Reading side-chain replacements in a nanobody against Alba

A phenylalanine, its flat ring next to a positively charged arginine, marks one side of the site considered here on Alba, a DNA/RNA-binding protein from a Candidatus Bathyarchaeota archaeon. The binder is a nanobody. Every structure here is predicted, and every verdict on binding is computed from those structures rather than measured.

Target sequence: MEALGEVFIGKKPAMNYVSAALLQLAEKSKICVKARGRMIAKAVTVAEMIKRFNKNIDVESIKIGSEERTAENAGRTRYVSIIEILLSKKEA

Starting nanobody: QVQLVESGGGLVQPRGSLRLSCAASGFTLGNYLVSWYRQAPGKEREMVSTIVWSNGNTNYSDSVKGRFTISRDNAKNTVYLHMNSLKPEDTAVYYCNALNDDGGPWGQGTQVTVSS

Predicted complex (target, then binder):
């Protein structure tokens, strides 16, 4: 039985996220690379590096969206962009 | 020439310990992800542990977490796998791999056999 893994992209070096993802993919069938705001570009970079490091991995789906801030600033609504990149092993 | 050389394998009793070494020659590991893999007879090769050379970040598979430790020695351009509490299920050929965006070399492998 294989569970879905997750990697949340933050400020650490990209290789840290890549190595964590590759190790999870050795044990799980899928992982989801997630990021918010400015980290979205980095999430795409990490996903592409994973594919280069392991040719048996492909992008299954990509979800983009927005989240509203839970705290408003003086009568205005703020939004942050999100991405979720689902990576999985290729079918034989 | 560019190569990785593993050493330290052997025959060990259950609950025993071994230290594997993976020495790089002809290149430096500075921008590489260094990984230990293993392959038991009749099974697929599996990633066991990784270390990001530049910053020392480590990861372990669930099967070895708490028993194995990956480490590096920058001065010797060498990665180690300290294996403790060894089990018969750990019997395999252990391979070292160094990988960056351009690919990278594999070692020849070193046999670890855990038997009573």
């Amino acid at each position: 039985m294989e569970a879905l893994g997750e990697v949340f992209i933050g400020k650490k070096p990209a290789m840290n996220y890549v190595s964590a993802a590759l190790l999870q993919l050795a044990e799980k069938s899928k992982i989801c690379v997630k990021a918010r705001g400015r980290m979205i570009a980095k999430a795409v970079t990490v996903a592409e590096m994973i594919k280069r490091f392991n040719k048996n991995i492909d992008v299954e789906s990509i979800k983009i969206g927005s989240e509203e801030r839970t705290a408003e600033n003086a009568g205005r609504t703020r939004y942050v962009s999100i991405i979720e990149i689902l990576l999985s092993k290729k079918e034989a | 020439q560019v190569q990785l050389v593993e050493s330290g394998g052997g025959l060990v009793q259950p609950r025993g310990s071994l230290r594997l070494s993976c020495a790089a020659s002809g290149f430096t590991l500075g921008n590489y992800l260094v990984s230990w893999y293993r392959q038991a007879p009749g099974k697929e090769r599996e990633m066991v542990s990784t270390i990001v050379w530049s910053n020392g970040n480590t990861n372990y598979s669930d099967s070895v977490k708490g028993r194995f430790t990956i480490s590096r020695d920058n001065a010797k351009n060498t990665v180690y796998l300290h294996m403790n509490s060894l089990k018969p299920e750990d019997t395999a050929v252990y391979y070292c791999n160094a990988l960056n965006d351009d690919g990278g070399p594999w070692g020849q492998g070193t046999q670890v056999t855990v038997s009573s």

Numbering runs sequentially along each chain and follows no antibody scheme. That phenylalanine and arginine are the target's Phe53 and Arg52, and most of the remaining site is a helical stretch from Met15 to Glu27. Replacements are always in the nanobody, and the starting sequence is the first running best.

The first design combines Asn31 to Ser, Leu33 to Asp, Asn57 to Lys and Asn59 to Thr, and the predicted effect on binding is a large reduction. No reliable pose emerges. In CDR1, Asn31 grazes the target's Met15, and Leu33 lies against its Ser19 and Phe53. In CDR2, Asn57 meets target Asn16, and Asn59 hydrogen-bonds to Ser19. Burying a charge in place of leucine may be costly, though no replacement is isolated.

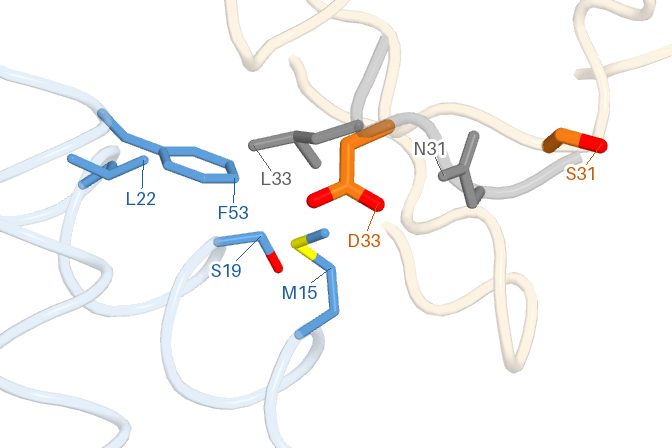
Leu33 to Asp and Asn31 to Ser, overlaid on the earlier pose near target Met15, Ser19 and Phe53, with old side chains gray, new ones orange and target residues blue. Each close-up shows one of several predicted models, with close polar atoms joined by dashes; the text counts only contacts that most of the models share.

Under Leu33 to Gln, Asn55 to Ser, Asn57 to Pro and Asn100 to Val, predicted affinity goes down sharply. The placement is again uncertain. CDR2's Asn55 normally hydrogen-bonds to target Asn16, while CDR3's Asn100 only brushes target Phe53. Serine may fall short of that bond, and proline may distort the loop.

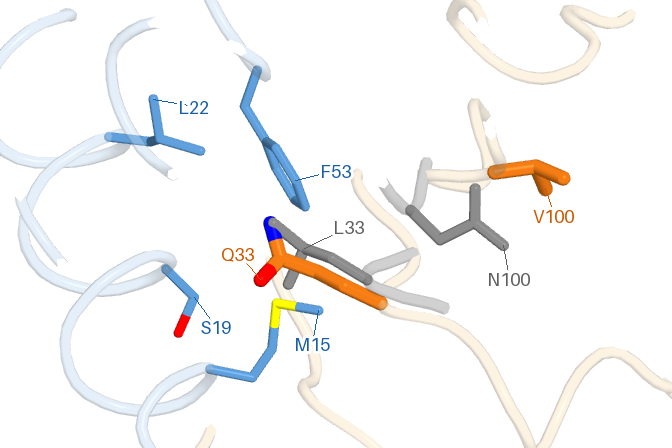
Leu33 to Gln and Asn100 to Val, overlaid on the earlier pose near target Ser19 and Phe53.

What Asn55 to Phe alone does to predicted binding is reduce it greatly. The nanobody finds no convincing position, plausibly because a phenyl ring cannot replace the amide's hydrogen bond to target Asn16.

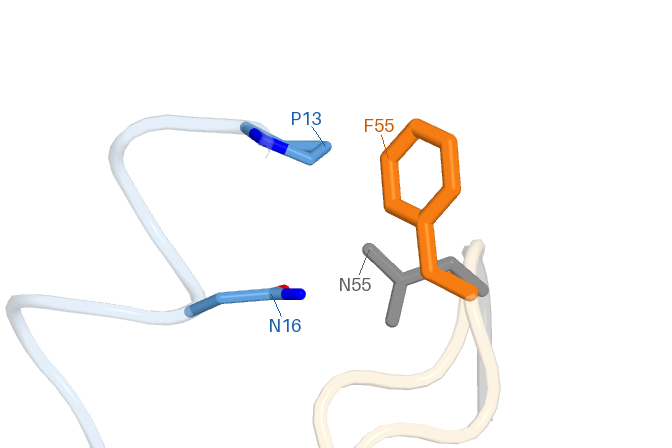
Asn55 to Phe, overlaid on the earlier pose near target Pro13 and Asn16.

Introduced together, Leu33 to Gly, Val52 to Arg, Asn59 to Asp and Asp101 to Thr produce a large loss in modelled binding. The pose is unresolved. CDR2's Val52 normally rests against target Met15, and CDR3's Asp101 forms a salt bridge with target Arg52. The design strips away hydrophobic surface and that charge pair at once, so the blame cannot be assigned.

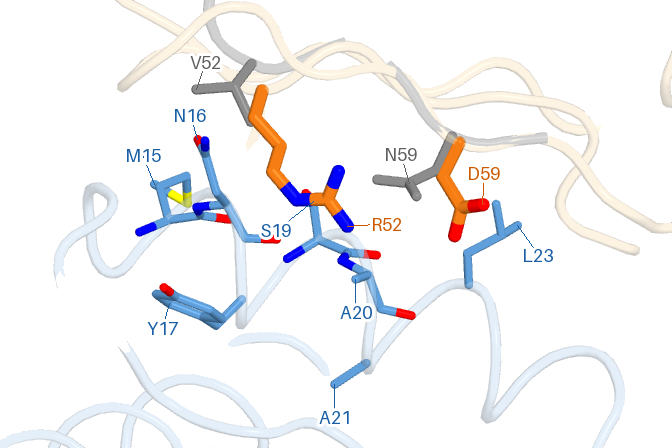
Asn59 to Asp and Val52 to Arg, overlaid on the earlier pose near target Met15, Ser19 and Leu23.

If Val52 to Leu and Asp101 to Ala are introduced, the computed verdict is severe impairment. No trustworthy pose results. Leucine may crowd the target's Met15, and alanine has no charge to offer its Arg52.

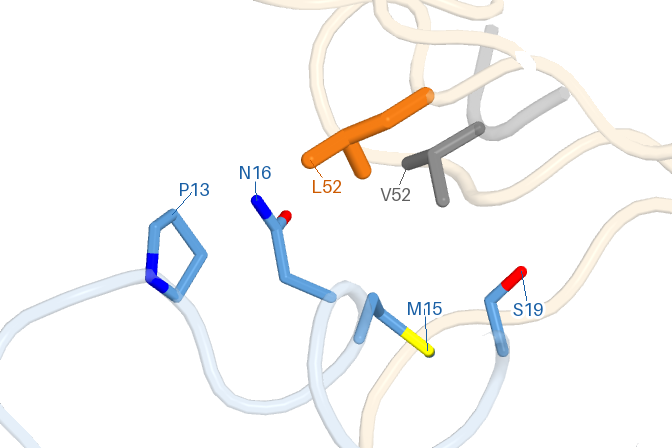
Val52 to Leu near target Met15 and Asn16.

The predicted effect of Asn57 to Phe with Asp102 to Ser is a large improvement. Phe57 lies against target Asn16, as the asparagine did, and its ring may cover that amide more fully. CDR3 position 102 makes no lasting contact before or after, although losing its charge could still matter. This design becomes the running best, and both replacements carry forward.

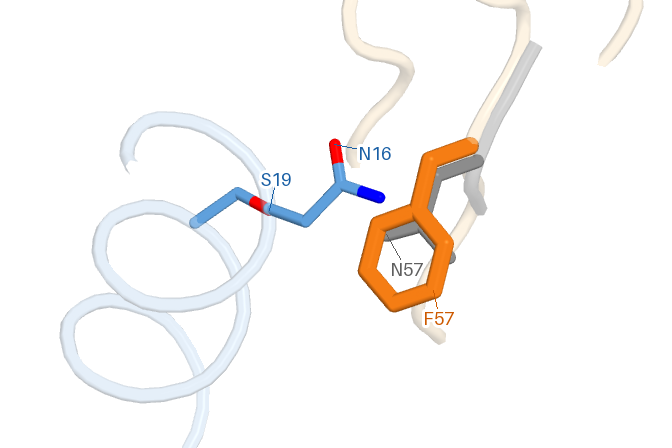
Asn57 to Phe near target Asn16 and Ser19.

Under Asp101 to Phe, predicted affinity falls steeply. The ring touches the target's Met49 and Arg52, but the salt bridge is gone. Nonpolar contact apparently cannot make up for the lost charge pair.

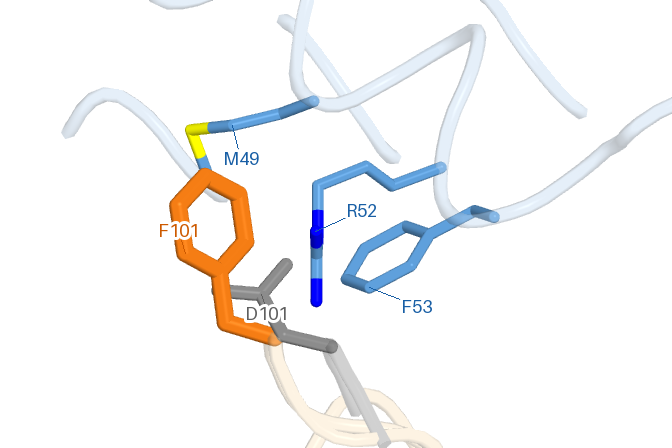
Asp101 to Phe near target Met49, Arg52 and Phe53.

The variant with Asn31 to Leu and Phe57 to Met greatly reduces modelled binding. Its docking is uncertain. Flexible methionine may cover target Asn16 less well than a flat ring, though the leucine introduced near target Met15 could also be responsible.

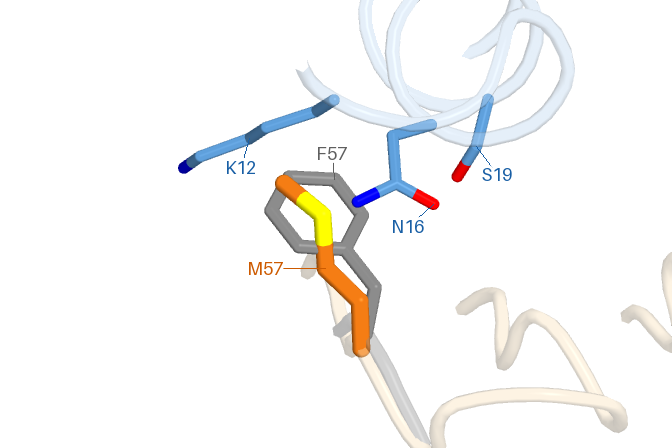
Phe57 to Met near target Lys12, Asn16 and Ser19.

Introduced into the running best, Asn55 to Asp produces a large predicted loss. Aspartate keeps the hydrogen bond to target Asn16, so the contacts do not explain the result.

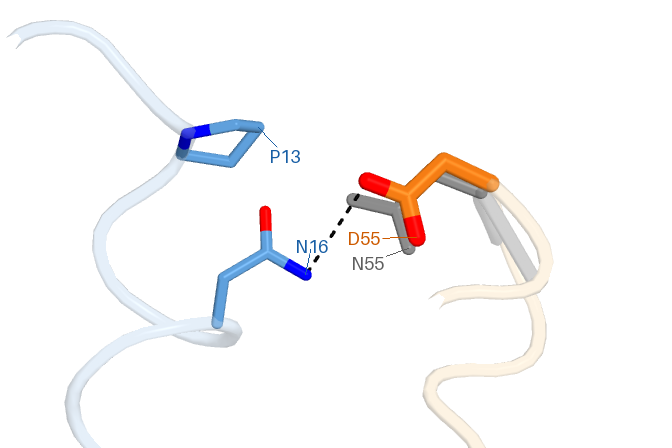
Asn55 to Asp near target Pro13 and Asn16.

If Asn55 to Phe is introduced, now alongside Phe57, the computed verdict is severe impairment. The nanobody adopts a different pose, with the new ring against target Ser19 and no hydrogen bond from it to Asn16. The old bond may help set the binder's orientation.

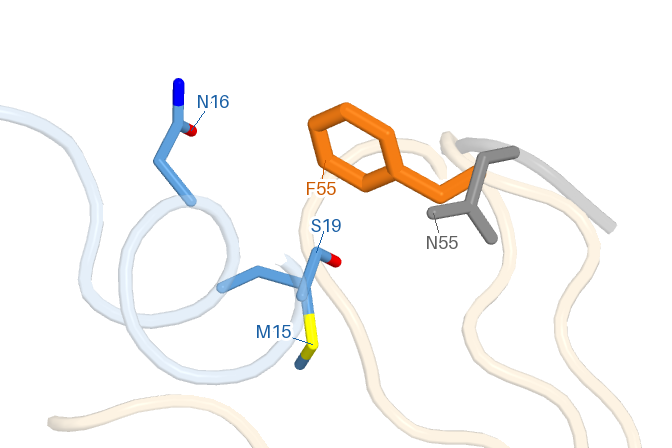
Asn55 to Phe near target Met15, Asn16 and Ser19, with the old binder overlaid on the new pose.

The effect of Leu99 to Tyr with Asn100 to Lys is a large reduction in predicted binding. In CDR3, Tyr99 keeps leucine's contact with target Phe53 and adds hydrogen bonds to the backbone of target Arg52 and Phe53, while Lys100 makes no lasting contact. However, Asp101 loses its salt bridge, and framework Met47 loses touch with target Leu22. The new bonds seem to come at the expense of the wider fit.

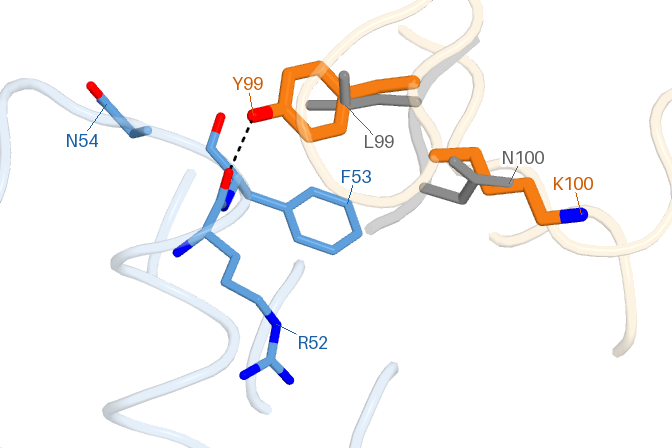
Leu99 to Tyr and Asn100 to Lys near target Arg52, Phe53 and Asn54.

Under Asn31 to Arg, Thr50 to Val, Phe57 to Tyr and Asn100 to Thr, predicted affinity goes down. In CDR2, Val50 rests against target Ser19 and Leu23, where threonine only grazed Ser19, and Tyr57 still meets Asn16. Arg31 loses the light touch on target Met15, while Thr100 still brushes target Phe53. The binder's Tyr32 gains contact with both of these residues, and Asp101 lies closer against target Arg52. These mostly added contacts leave the decline unexplained.

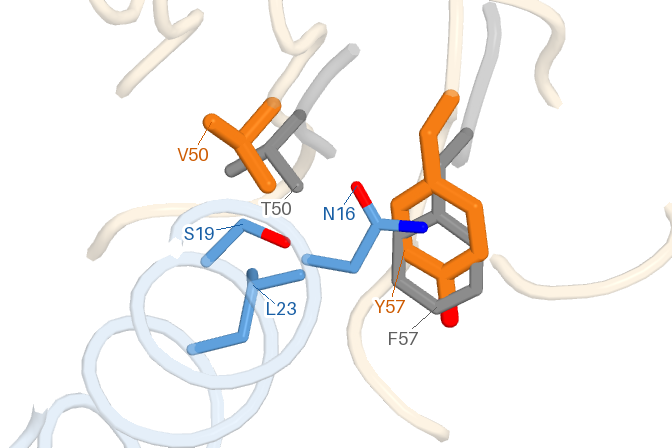
Phe57 to Tyr and Thr50 to Val near target Asn16, Ser19 and Leu23.

What Leu33 to Arg with Thr50 to Ala does to modelled binding is weaken it greatly. No dependable pose appears. A long, charged arginine probably suits leucine's place between target Ser19 and Phe53 poorly, and alanine offers less surface near Ser19.

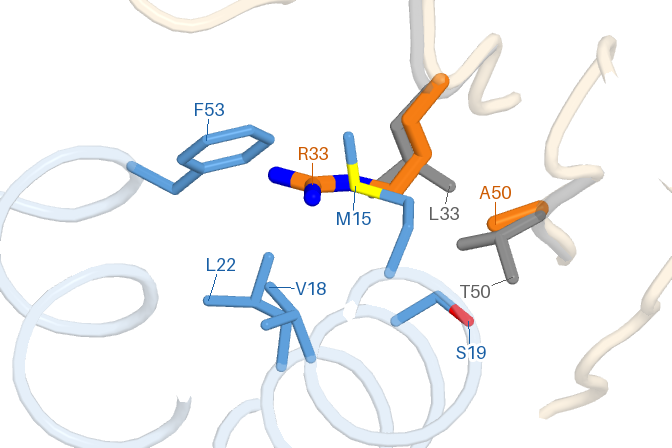
Leu33 to Arg and Thr50 to Ala, overlaid on the earlier pose near target Ser19, Leu22 and Phe53.

Introduced alone, Phe57 to Ile produces a large loss in predicted binding. The placement becomes unreliable. Isoleucine is also hydrophobic, which suggests that the ring's flat shape matters against target Asn16.

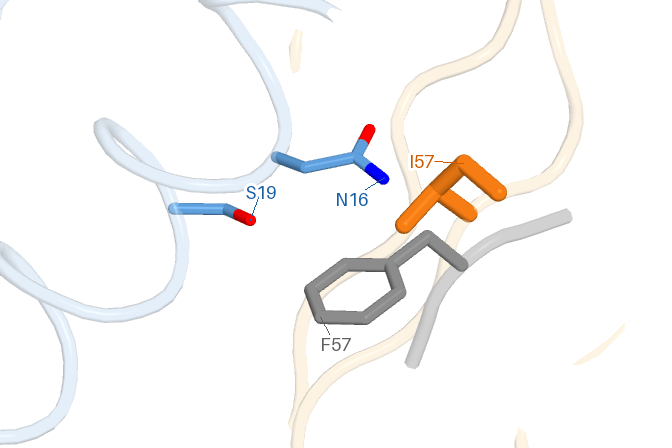
Phe57 to Ile near target Asn16 and Ser19.

If Leu33 to Tyr and Asn55 to Leu are introduced, the computed verdict is severe impairment. The pose is in doubt. Tyrosine may be too bulky beside target Ser19 and Phe53, and leucine's side chain cannot hydrogen-bond to target Asn16.

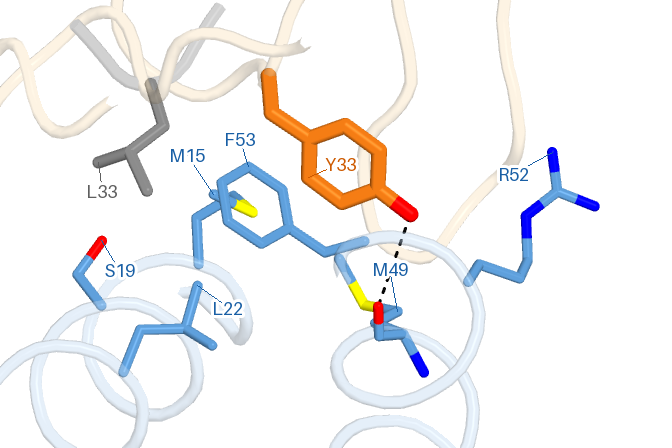
Leu33 to Tyr near target Met15, Ser19 and Phe53.

The predicted effect of Phe57 to Arg with Asp101 to Thr is a large reduction. The complex has no clear arrangement, perhaps because both the ring against target Asn16 and the acid facing target Arg52 are gone.

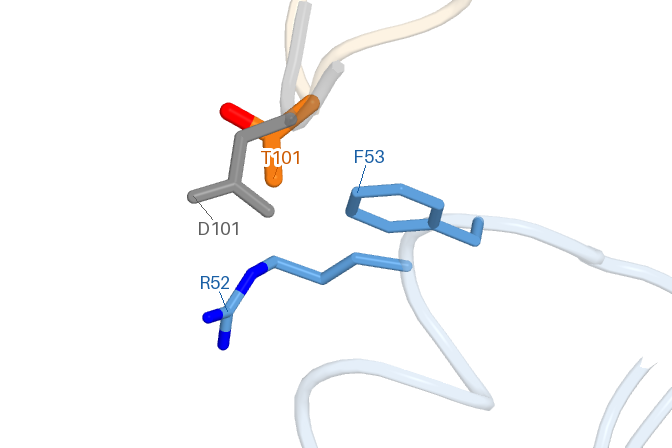
Asp101 to Thr, overlaid on the earlier pose near target Arg52 and Phe53.

Under Leu99 to Ile, predicted affinity goes up. Both side chains lie against target Phe53, but isoleucine branches nearer the backbone, which may give a snugger fit without extra bulk. Ile99 joins the running best.

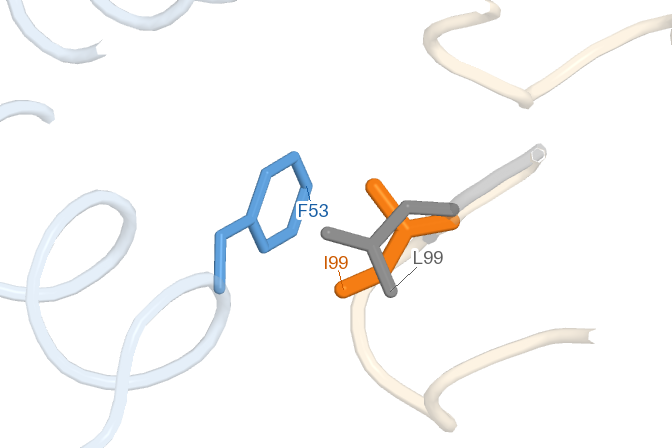
Leu99 to Ile beside target Phe53.

What Asn55 to Asp does to predicted binding, now with Ile99 present, is reduce it greatly. The hydrogen bond to target Asn16 persists, and Asn59 regains its starting bond to target Ser19. Again, the contacts offer no explanation.

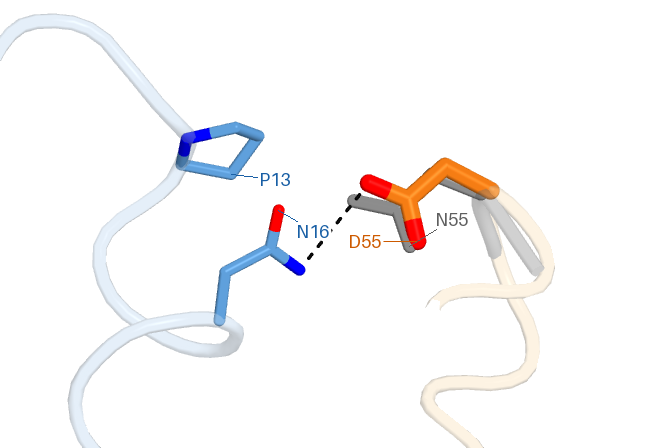
Asn55 to Asp near target Pro13 and Asn16.

Introduced together, Gly30 to Asn, Trp53 to Phe, Asn55 to Asp and Gly104 to Asn produce a gain in predicted binding. Asp55 hydrogen-bonds to target Asn16, Asn59 regains its bond to target Ser19, and Leu33 loses contact with target Phe53. The binder's positions 30, 53 and 104, in CDR1, CDR2 and CDR3 respectively, make no lasting target contact before or after. Since Asp55 alone fares badly, its companions may act indirectly, perhaps through loop shape. All four carry forward.

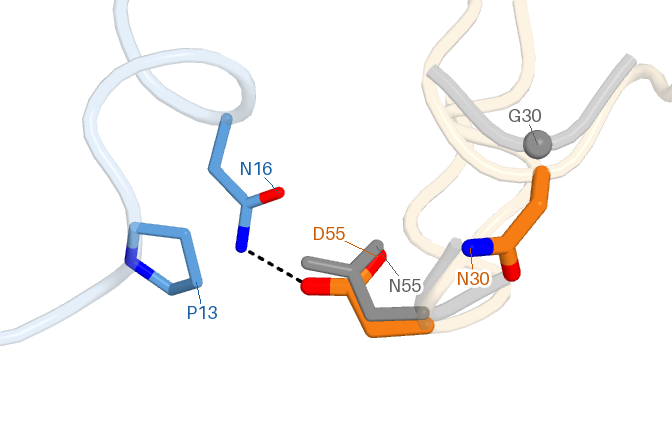
Asn55 to Asp and Gly30 to Asn, with target Pro13 and Asn16.

That design is the overall best, with a confidently modelled interface and much better predicted binding than the start.

Final nanobody: QVQLVESGGGLVQPRGSLRLSCAASGFTLNNYLVSWYRQAPGKEREMVSTIVFSDGFTNYSDSVKGRFTISRDNAKNTVYLHMNSLKPEDTAVYYCNAINDSGNPWGQGTQVTVSS

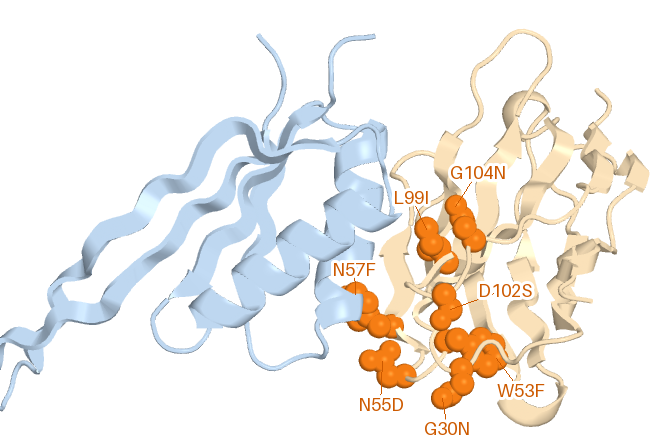
The final complex, with the target pale blue, the binder pale orange and the side chains that differ from the start as orange spheres.

For this target, the predictions favor two partners for its Asn16: a phenyl ring at binder position 57 and a small hydrogen-bonding side chain at 55. Asparagine serves at 55, while aspartate is favored only with its accompanying replacements. They also favor an aspartate at 101 for target Arg52, and a compact isoleucine at 99 against target Phe53.

The rest of the interface is carried by retained residues, none of them tested singly. The binder's Leu33 and Val52 offer modest hydrophobic side chains to target Met15, with Leu33 also touching Ser19. Asn59 hydrogen-bonds to target Ser19 and lies against Ala20 and Leu23, and Met47 covers target Leu22 and Leu23. Framework Asp62 makes a backbone hydrogen bond with target Glu27, despite their like charges.

The predictions argue against nonpolar side chains at 55, giving up the ring at 57 and removing the acid at 101. Replacing Leu33 is also disfavored, though it only ever changes alongside other positions. Extra contacts alone are a poor guide here, especially when they cost the salt bridge.